# Mutating a helical minibinder against the endoribonuclease YbeY

Target, YbeY from Asticcacaulis: MESPVLVDIEVEHEDWLDVLPEAPHLIQTAIEATFAHLETSQQADIVVLLTDDAEMKDLNKQYRQKNAPTNVLSFPAPKIAGVTDIAHLGDMALGLETCVREAKEQNKTLANHVTHLSIHGALHLLGYDHMVETEAQEMEDLERDVLKSLNIADPYLTDET

Starting binder, 85 residues: NLQERLRNLFRELKEFLYELEEEALISENREEIIKEIRRLRKLLKMVRELRFEYYESYDEGNYEEVKKVYEKIKKEFEEVEKEFQ

This is the structural model for those sequences.
């Protein structure tokens, strides 16, 4: 079944392919699974920038007023009235060194961590947020469900009892 | 629309940069090709920054300014392309 989302991967920092050669495939699969789970049929596209901590720090400083690297940043595209063919949702950027460090600290494979962050970023571009507790829980539930469909363990460990 | 133009220009620049990087391995004009590779990398960065600027601060004055910069970048890219036709 053909996915309605086109994912354009821009590898700026080539070490991504040395460290995780399957990253483009994993990211595309994660985003497609997110769309499939939400049963969204609208044609859309997303750009994913694979970069490093230095670029993430510059972006975070310039657009988020934080002078530090981060794992993922999302840049939702403006919605233009009257455009109905393909919805460009925007861009997300992933920083390699932070992703590697976090995966190690959290006892995850880098592949699973990148997959989770890609789902998280895609949900942001689709308009989900976690500024309040109810929205955060809904977003986390969606992330768990999508990860489960990809046979990836629950990153939040929210089991009962 | 301008969002699509920015994405398409970025993709075209990346594709052409890949072709020049391959050519630099075998060409007698290696130094000239490397010079153009650096030029194209600067253009790529400018388009990406322009895309983020458009997203983050579009207001009623932003469209024409972004379009003007897009056209300058596109013109410079076309000049580089002509050198290798």
């Amino acid at each position: 079944m053909e996915s309605p989302v086109l994912v354009d991967i821009e590898v700026e920092h080539e070490d991504w392919l040395d460290v995780l050669p399957e990253a483009p495939h994993l990211i595309q699969t994660a985003i497609e699974a997110t769309f499939a789970h939400l049963e969204t049929s609208q044609q859309a596209d997303i750009v994913v920038l694979l970069t490093d901590d230095a670029e993430m720090k510059d972006l975070n400083k310039q657009y988020r007023q934080k002078n530090a690297p981060t794992n993922v940043l999302s840049f939702p595209a403006p919605k233009i009235a009257g455009v109905t063919d393909i919805a460009h949702l925007g861009d997300m950027a992933l920083g390699l060194e932070t992703c590697v460090r976090e995966a190690k600290e959290q006892n995850k494979t880098l592949a699973n961590h990148v997959t989770h962050l890609s789902i998280h970023g895609a949900l942001h571009l689709l308009g989900y947020d976690h500024m309040v507790e109810t929205e955060a829980q809904e977003m986390e539930d969606l992330e768990r469900d999508v990860l489960k469909s990809l046979n990836i363990a629950d990153p939040y460990l929210t089991d009962e009892t | 629309n301008l969002q699509e133009r920015l994405r398409n220009l970025f993709r075209e620049l990346k594709e052409f940069l890949y072709e020049l990087e391959e050519e630099a391995l075998i060409s007698e004009n290696r130094e000239e090709i490397i010079k153009e590779i650096r030029r194209l990398r600067k253009l790529l960065k400018m388009v990406r920054e322009l895309r983020f600027e458009y997203y983050e601060s579009y207001d009623e004055g932003n469209y024409e300014e972004v379009k003007k910069v897009y056209e300058k970048i596109k013109k410079e890219f076309e000049e580089v392309e002509k050198e290798f036709q």

The site combined acidic strand residues on the target (Asp8, Glu10, Asp45, Asp91) with a more hydrophobic patch (Leu59, Tyr63, Phe75, Pro78). The binder's first two helices lay against it. All structures and binding outcomes here were computed, and none was measured in an assay. Each candidate was made from the parent sequence, meaning the best design up to that point.

## Arg7Val + Arg11Phe

In helix 1, binder Arg7 paired with target Asp45 and touched target His88, while binder Arg11 paired with target Asp8. Compared with the parent sequence, the candidate showed a predicted loss of affinity. It had no reliable pose, possibly because the salt bridges were gone.

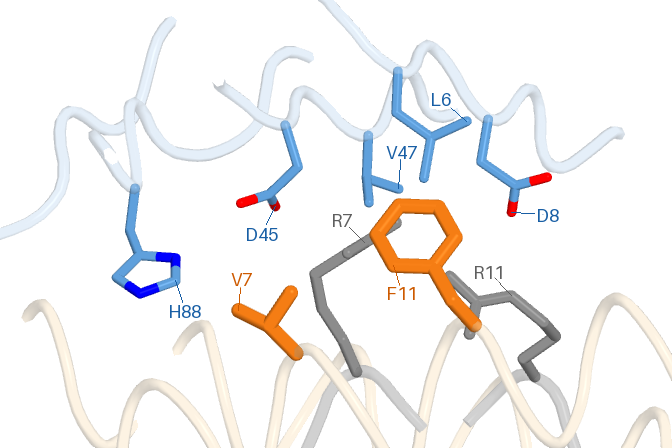
Arg7Val + Arg11Phe near target Asp8, Asp45 and His88, with old side chains gray, new ones orange and target residues blue. These views use one predicted model apiece and draw its polar contacts as dashes; some don't hold up in repeat predictions, and the text doesn't count them.

## Tyr54Lys

Binder Tyr54, in helix 2, only grazed target Pro78 and Ile80. With lysine there, computed affinity decreased. The binder's placement became uncertain, which such marginal contacts did not explain.

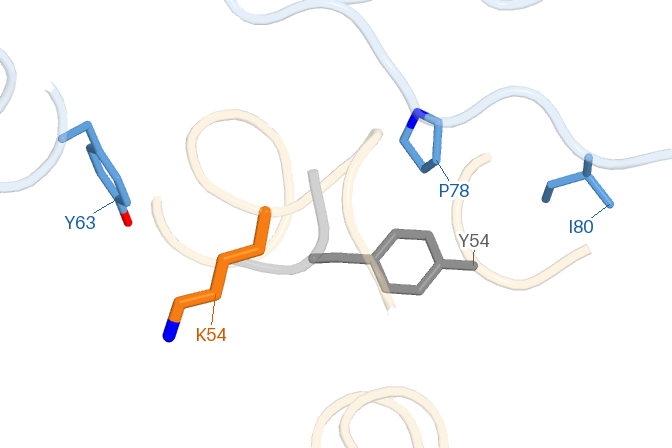
Tyr54Lys on the parent's pose, near target Pro78 and Ile80.

## Arg51Trp

Binder Arg51, in helix 2, formed a salt bridge with target Asp91. The tryptophan variant was expected to bind more weakly than the parent sequence. No dependable complex emerged, perhaps because a neutral ring could not replace the charge pair.

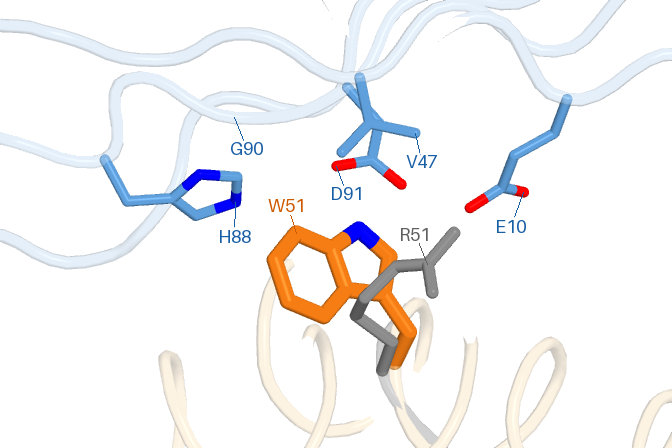
Arg51Trp on the parent's pose, near target His88 and Asp91.

## Tyr58Leu

Binder Tyr58, in helix 2, rested against target Pro78. Modelling leucine suggested poorer binding. The pose was unresolved; aromatic rings often stack well on proline, and leucine may have fitted less well.

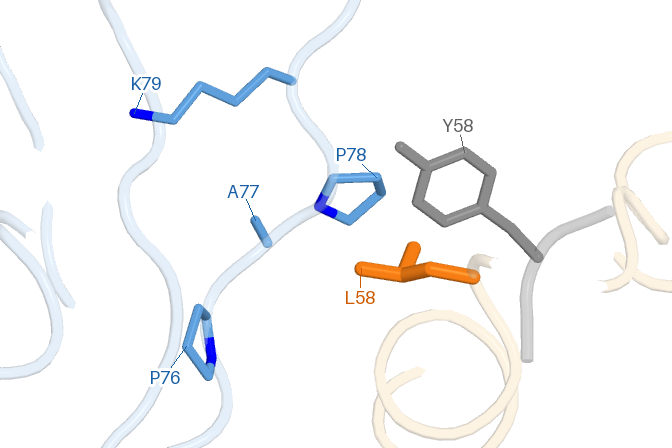
Tyr58Leu on the parent's pose, near target Pro78.

## Phe52Leu + Glu56Asp

In helix 2, binder Phe52 lay against target Leu59, Tyr63, Phe75 and Asp91. Binder Glu56 touched the same aromatic rings and paired with target Arg64. The binder carrying both mutations showed a modelled loss of affinity. It docked unreliably, perhaps because the smaller side chains fell short, though neither mutation was isolated.

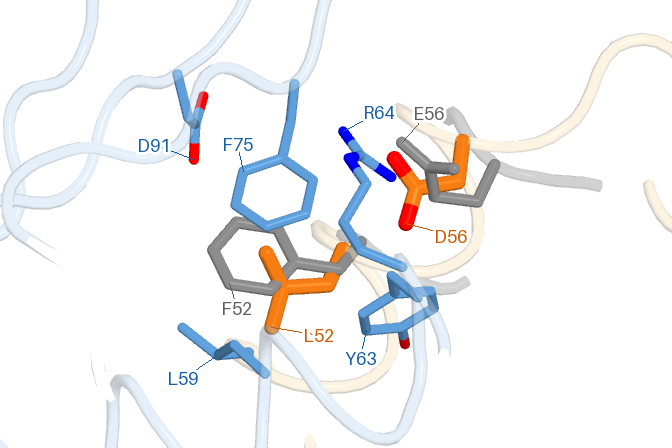
Phe52Leu + Glu56Asp on the parent's pose, near target Tyr63, Arg64 and Phe75.

## Tyr55Leu

Binder Tyr55, in helix 2, contacted target Phe75, Ala77, Pro78 and His88, hydrogen bonding to the last. With leucine, predicted affinity decreased. No clear pose remained, plausibly because leucine offered neither a broad ring nor a hydroxyl.

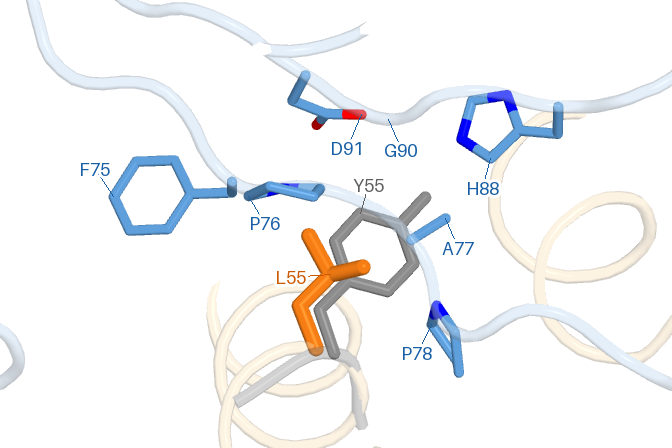
Tyr55Leu on the parent's pose, near target Phe75, Pro78 and His88.

## Lys14His + Arg51Glu

Binder Lys14, in helix 1, brushed target Ile9 and Glu10, and binder Arg51 paired with target Asp91. This candidate was predicted to bind more weakly. Its placement was uncertain. Glutamate may have repelled target Asp91, but the histidine's effect could not be separated.

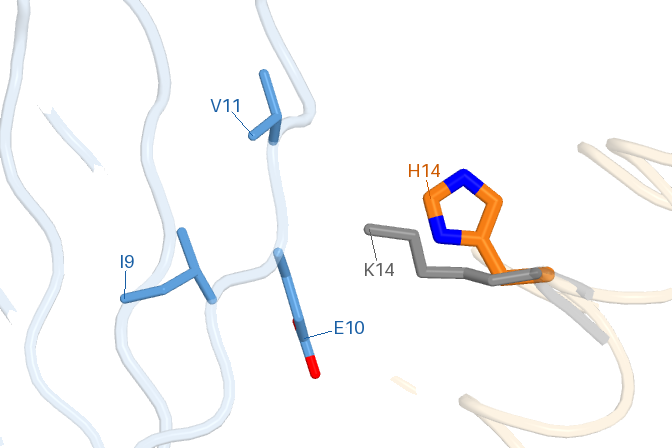
Lys14His on the parent's pose, near target Ile9 and Glu10.

## Lys14Leu

Binder Lys14, lightly touching target Ile9 and Glu10, was mutated alone. The calculation suggested poorer binding. It gave no trustworthy pose; a positive charge probably suited this acidic strand better than leucine did.

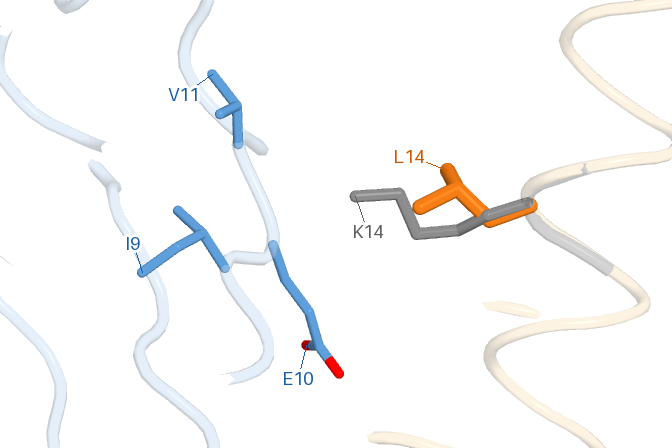
Lys14Leu on the parent's pose, near target Ile9 and Glu10.

## Arg7Tyr

Binder Arg7 lay against target Asp45 and His88, forming a salt bridge with the former. Compared with the parent sequence, the tyrosine candidate showed a large predicted gain in affinity and was carried forward.

Binder Tyr7 hydrogen bonded to target Asp8 and covered target Asp8, Asp45, Val47 and His88. Binder Phe10 also reached target Asp8, and binder Leu44 and Arg48 reached target Glu10, although binder Gln3 lost its hydrogen bond to the backbone of target Pro78. A ring with a polar tip apparently seated the helix better, offering reach and hydrogen bonding that the earlier valine lacked.

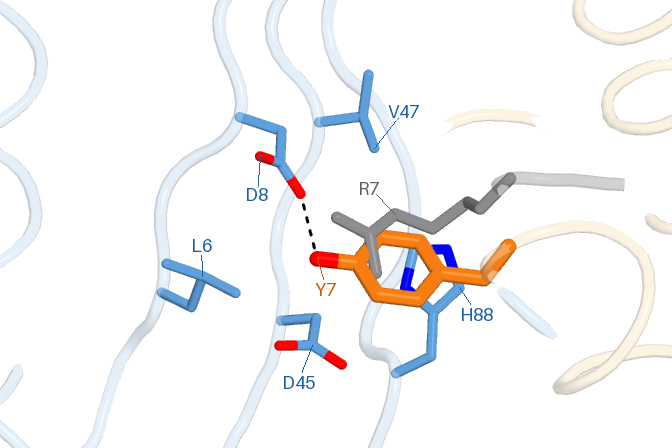
Arg7Tyr near target Asp8, Asp45, Val47 and His88.

## Phe10Pro + Arg11Tyr

In helix 1, binder Phe10 touched target Asp8, Glu10 and Val47, and binder Arg11 paired with target Asp8. With both mutated, computed affinity decreased. Binder Tyr11 hydrogen bonded to target Asp8, but the proline made no lasting contact, and binder Tyr7 left target Val47. Lost packing, lost charge or helix distortion could each have contributed.

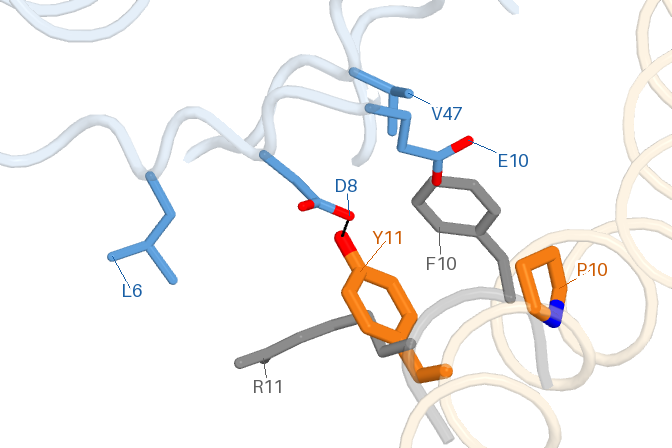
Phe10Pro + Arg11Tyr near target Asp8, Glu10 and Val47.

## Arg5Asp

Binder Arg5, in helix 1, had no persistent target contact. The aspartate variant was expected to bind far more weakly than the parent sequence. It lacked a reliable pose, and direct contacts offered no explanation.

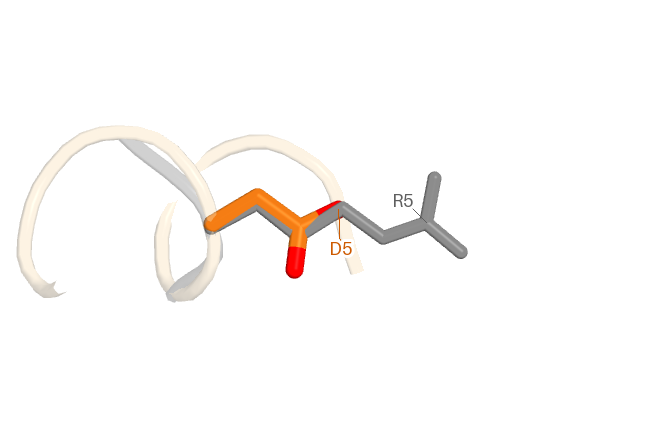
Arg5Asp on the parent's pose, with no target residue close enough to draw.

## Arg48Tyr + Glu56Gln

In helix 2, binder Arg48 formed salt bridges with target Glu10, Glu12 and Glu55 and touched target Leu49; binder Glu56 paired with target Arg64. Modelling the mutations suggested poorer binding. The new tyrosine hydrogen bonded to target Glu12, and the glutamine to target Arg64. Packing persisted, so neutral hydrogen bonds seemed a poor exchange for charge pairs at one or both positions.

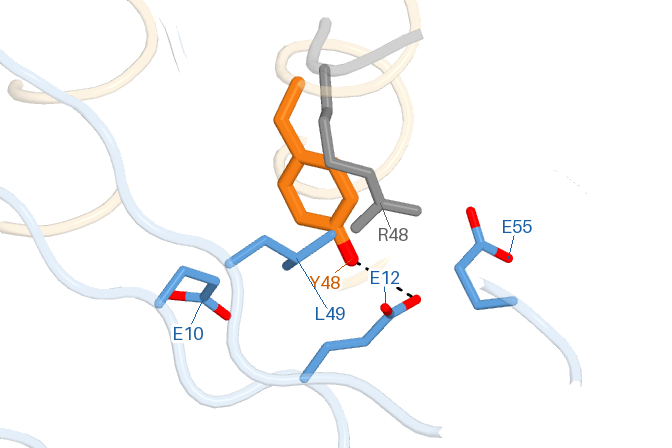
Arg48Tyr near target Glu10, Glu12, Leu49 and Glu55.

## Phe10Tyr

Binder Phe10 sat against target Asp8, Glu10 and Val47. The binder carrying tyrosine showed a predicted gain in affinity and became the parent sequence. The ring stayed on target Val47 and added a hydrogen bond to target Asp8, against which binder Lys14 now also rested. These gains probably outweighed the contacts lost, including that of binder Leu44 with target Glu10.

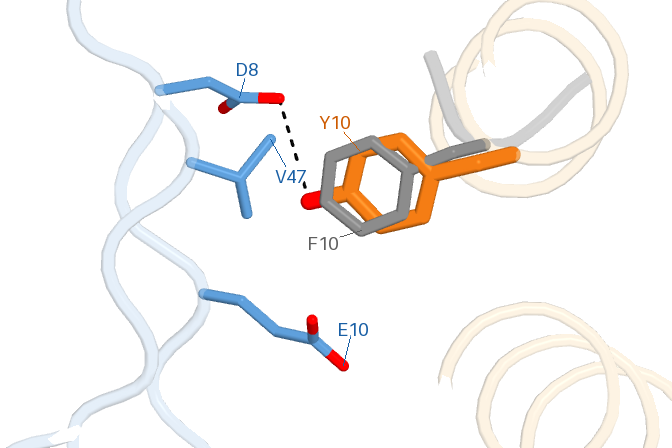
Phe10Tyr near target Asp8, Glu10 and Val47.

## Leu2Phe + Leu20Ala

Binder Leu2 and Leu20, both in helix 1, made no consistent contact with the target. With the pair mutated, modelled affinity increased, and both mutations were kept. Neither new residue engaged the target, so contacts did not explain the gain, and neither could be credited alone.

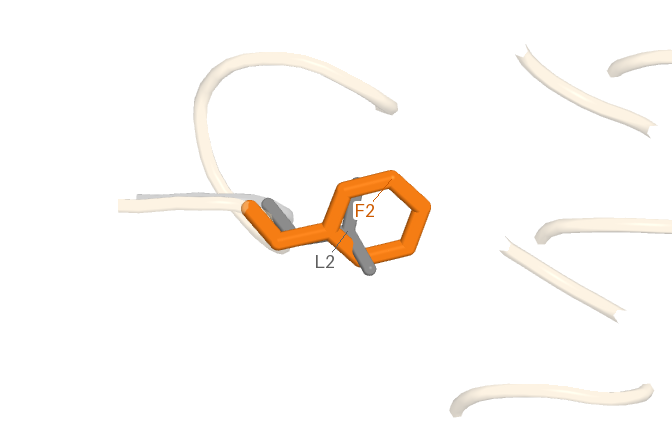
Leu2Phe, with no target residue close enough to draw.

## Arg51Ala

Binder Arg51 now leaned on target His88 while pairing with target Asp91. The alanine variant was predicted to bind far more weakly. No credible pose remained. Every replacement tried here had removed the positive charge and fared worse, suggesting that the salt bridge was an anchor.

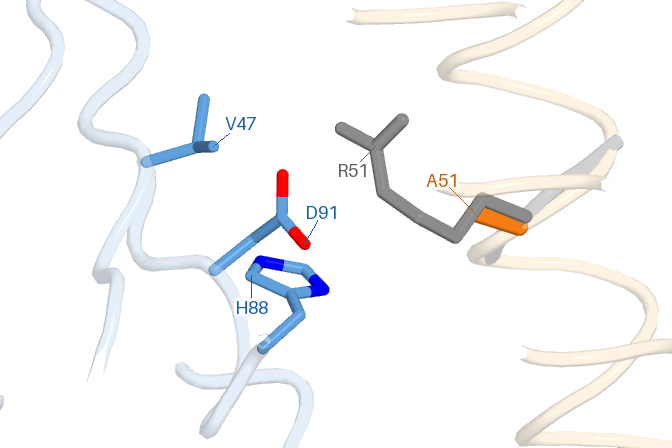
Arg51Ala on the parent's pose, near target His88 and Asp91.

## Arg5Asp on the updated parent sequence

Binder Arg5 still made no sustained target contact. Modelling aspartate suggested essentially unchanged binding, and the parent sequence was retained. The aspartate stayed clear of the target, while binder Tyr10 gained a hydrogen bond to target Glu10 and binder Tyr55 lost contact with target Phe75. The mutations adopted since the earlier attempt may have made the complex more tolerant.

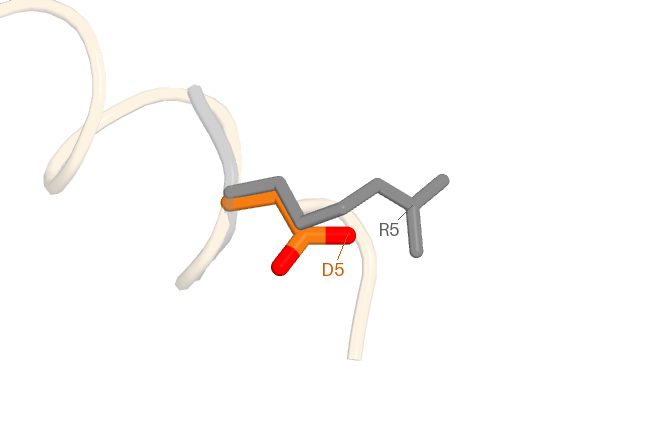
Arg5Asp, with no target residue near enough to show.

## Leu6Pro + Lys14Leu

Binder Leu6, in helix 1, had no stable target contact. Binder Lys14 by now paired with target Asp8 and hydrogen bonded to the backbone of target Ile9. The candidate showed a large computed loss of affinity. It could not be placed reliably. Proline may have disrupted the helix, while leucine could not supply lysine's polar contacts.

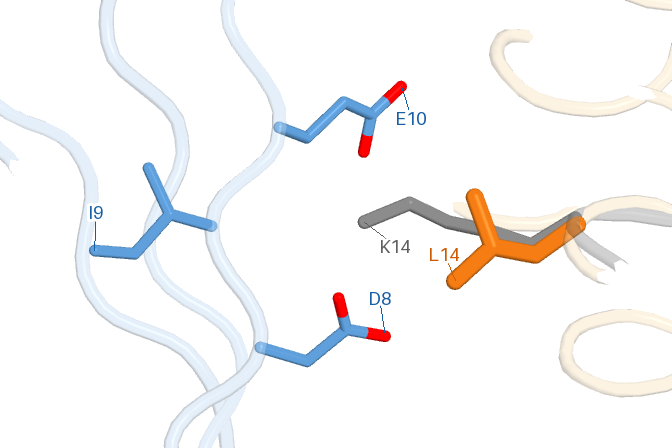
Lys14Leu on the parent's pose, near target Asp8, Ile9 and Glu10.

## Phe52Val

Binder Phe52 still nestled against target Leu59, Tyr63, Phe75 and Asp91. With valine, predicted affinity decreased sharply. The pose was unresolved, as in the earlier candidate containing Phe52Leu, suggesting that smaller aliphatic side chains could not cover this patch.

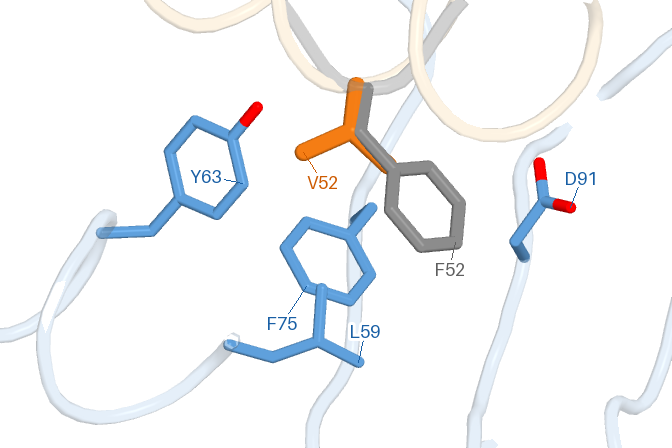
Phe52Val on the parent's pose, near target Leu59, Tyr63 and Phe75.

## The final design and what the predictions favored

The best design carried Leu2Phe + Arg7Tyr + Phe10Tyr + Leu20Ala. It had a confidently modelled interface and far better predicted binding than the starting binder.

Final binder: NFQERLYNLYRELKEFLYEAEEEALISENREEIIKEIRRLRKLLKMVRELRFEYYESYDEGNYEEVKKVYEKIKKEFEEVEKEFQ

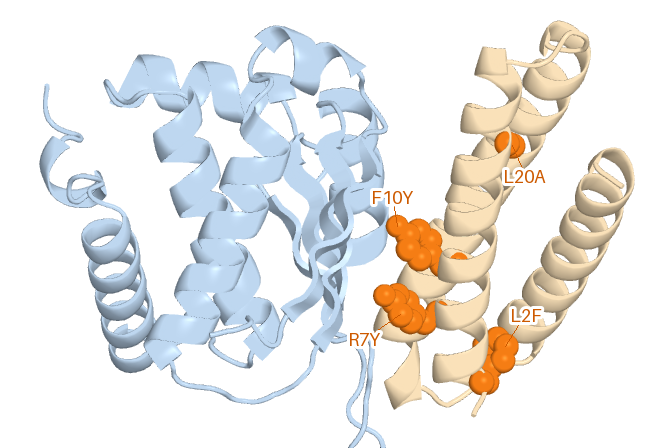
The final complex, with the target pale blue, the binder pale orange and the mutated side chains as orange spheres.

On binder helix 1, the predictions favored tyrosines at positions 7 and 10, combining ring packing with hydrogen bonds to acids. In the final model, their respective partners were target Asp45 and Asp8. Binder Arg11 and Lys14 supplied positive charge to the same acids.

On binder helix 2, they favored complementary charges: Arg51 opposite target Asp91 and, on evidence from paired mutations only, binder Arg48 among the target glutamates and binder Glu56 opposite target Arg64. Aromatic rings were preferred at binder positions 52, 55 and 58, covering the surface around target Tyr63, Phe75 and Pro78.

The predictions argued against replacing those rings with smaller aliphatic groups, removing the charge at binder positions 14 or 51, placing lysine at position 54 and, less certainly, putting proline in helix 1.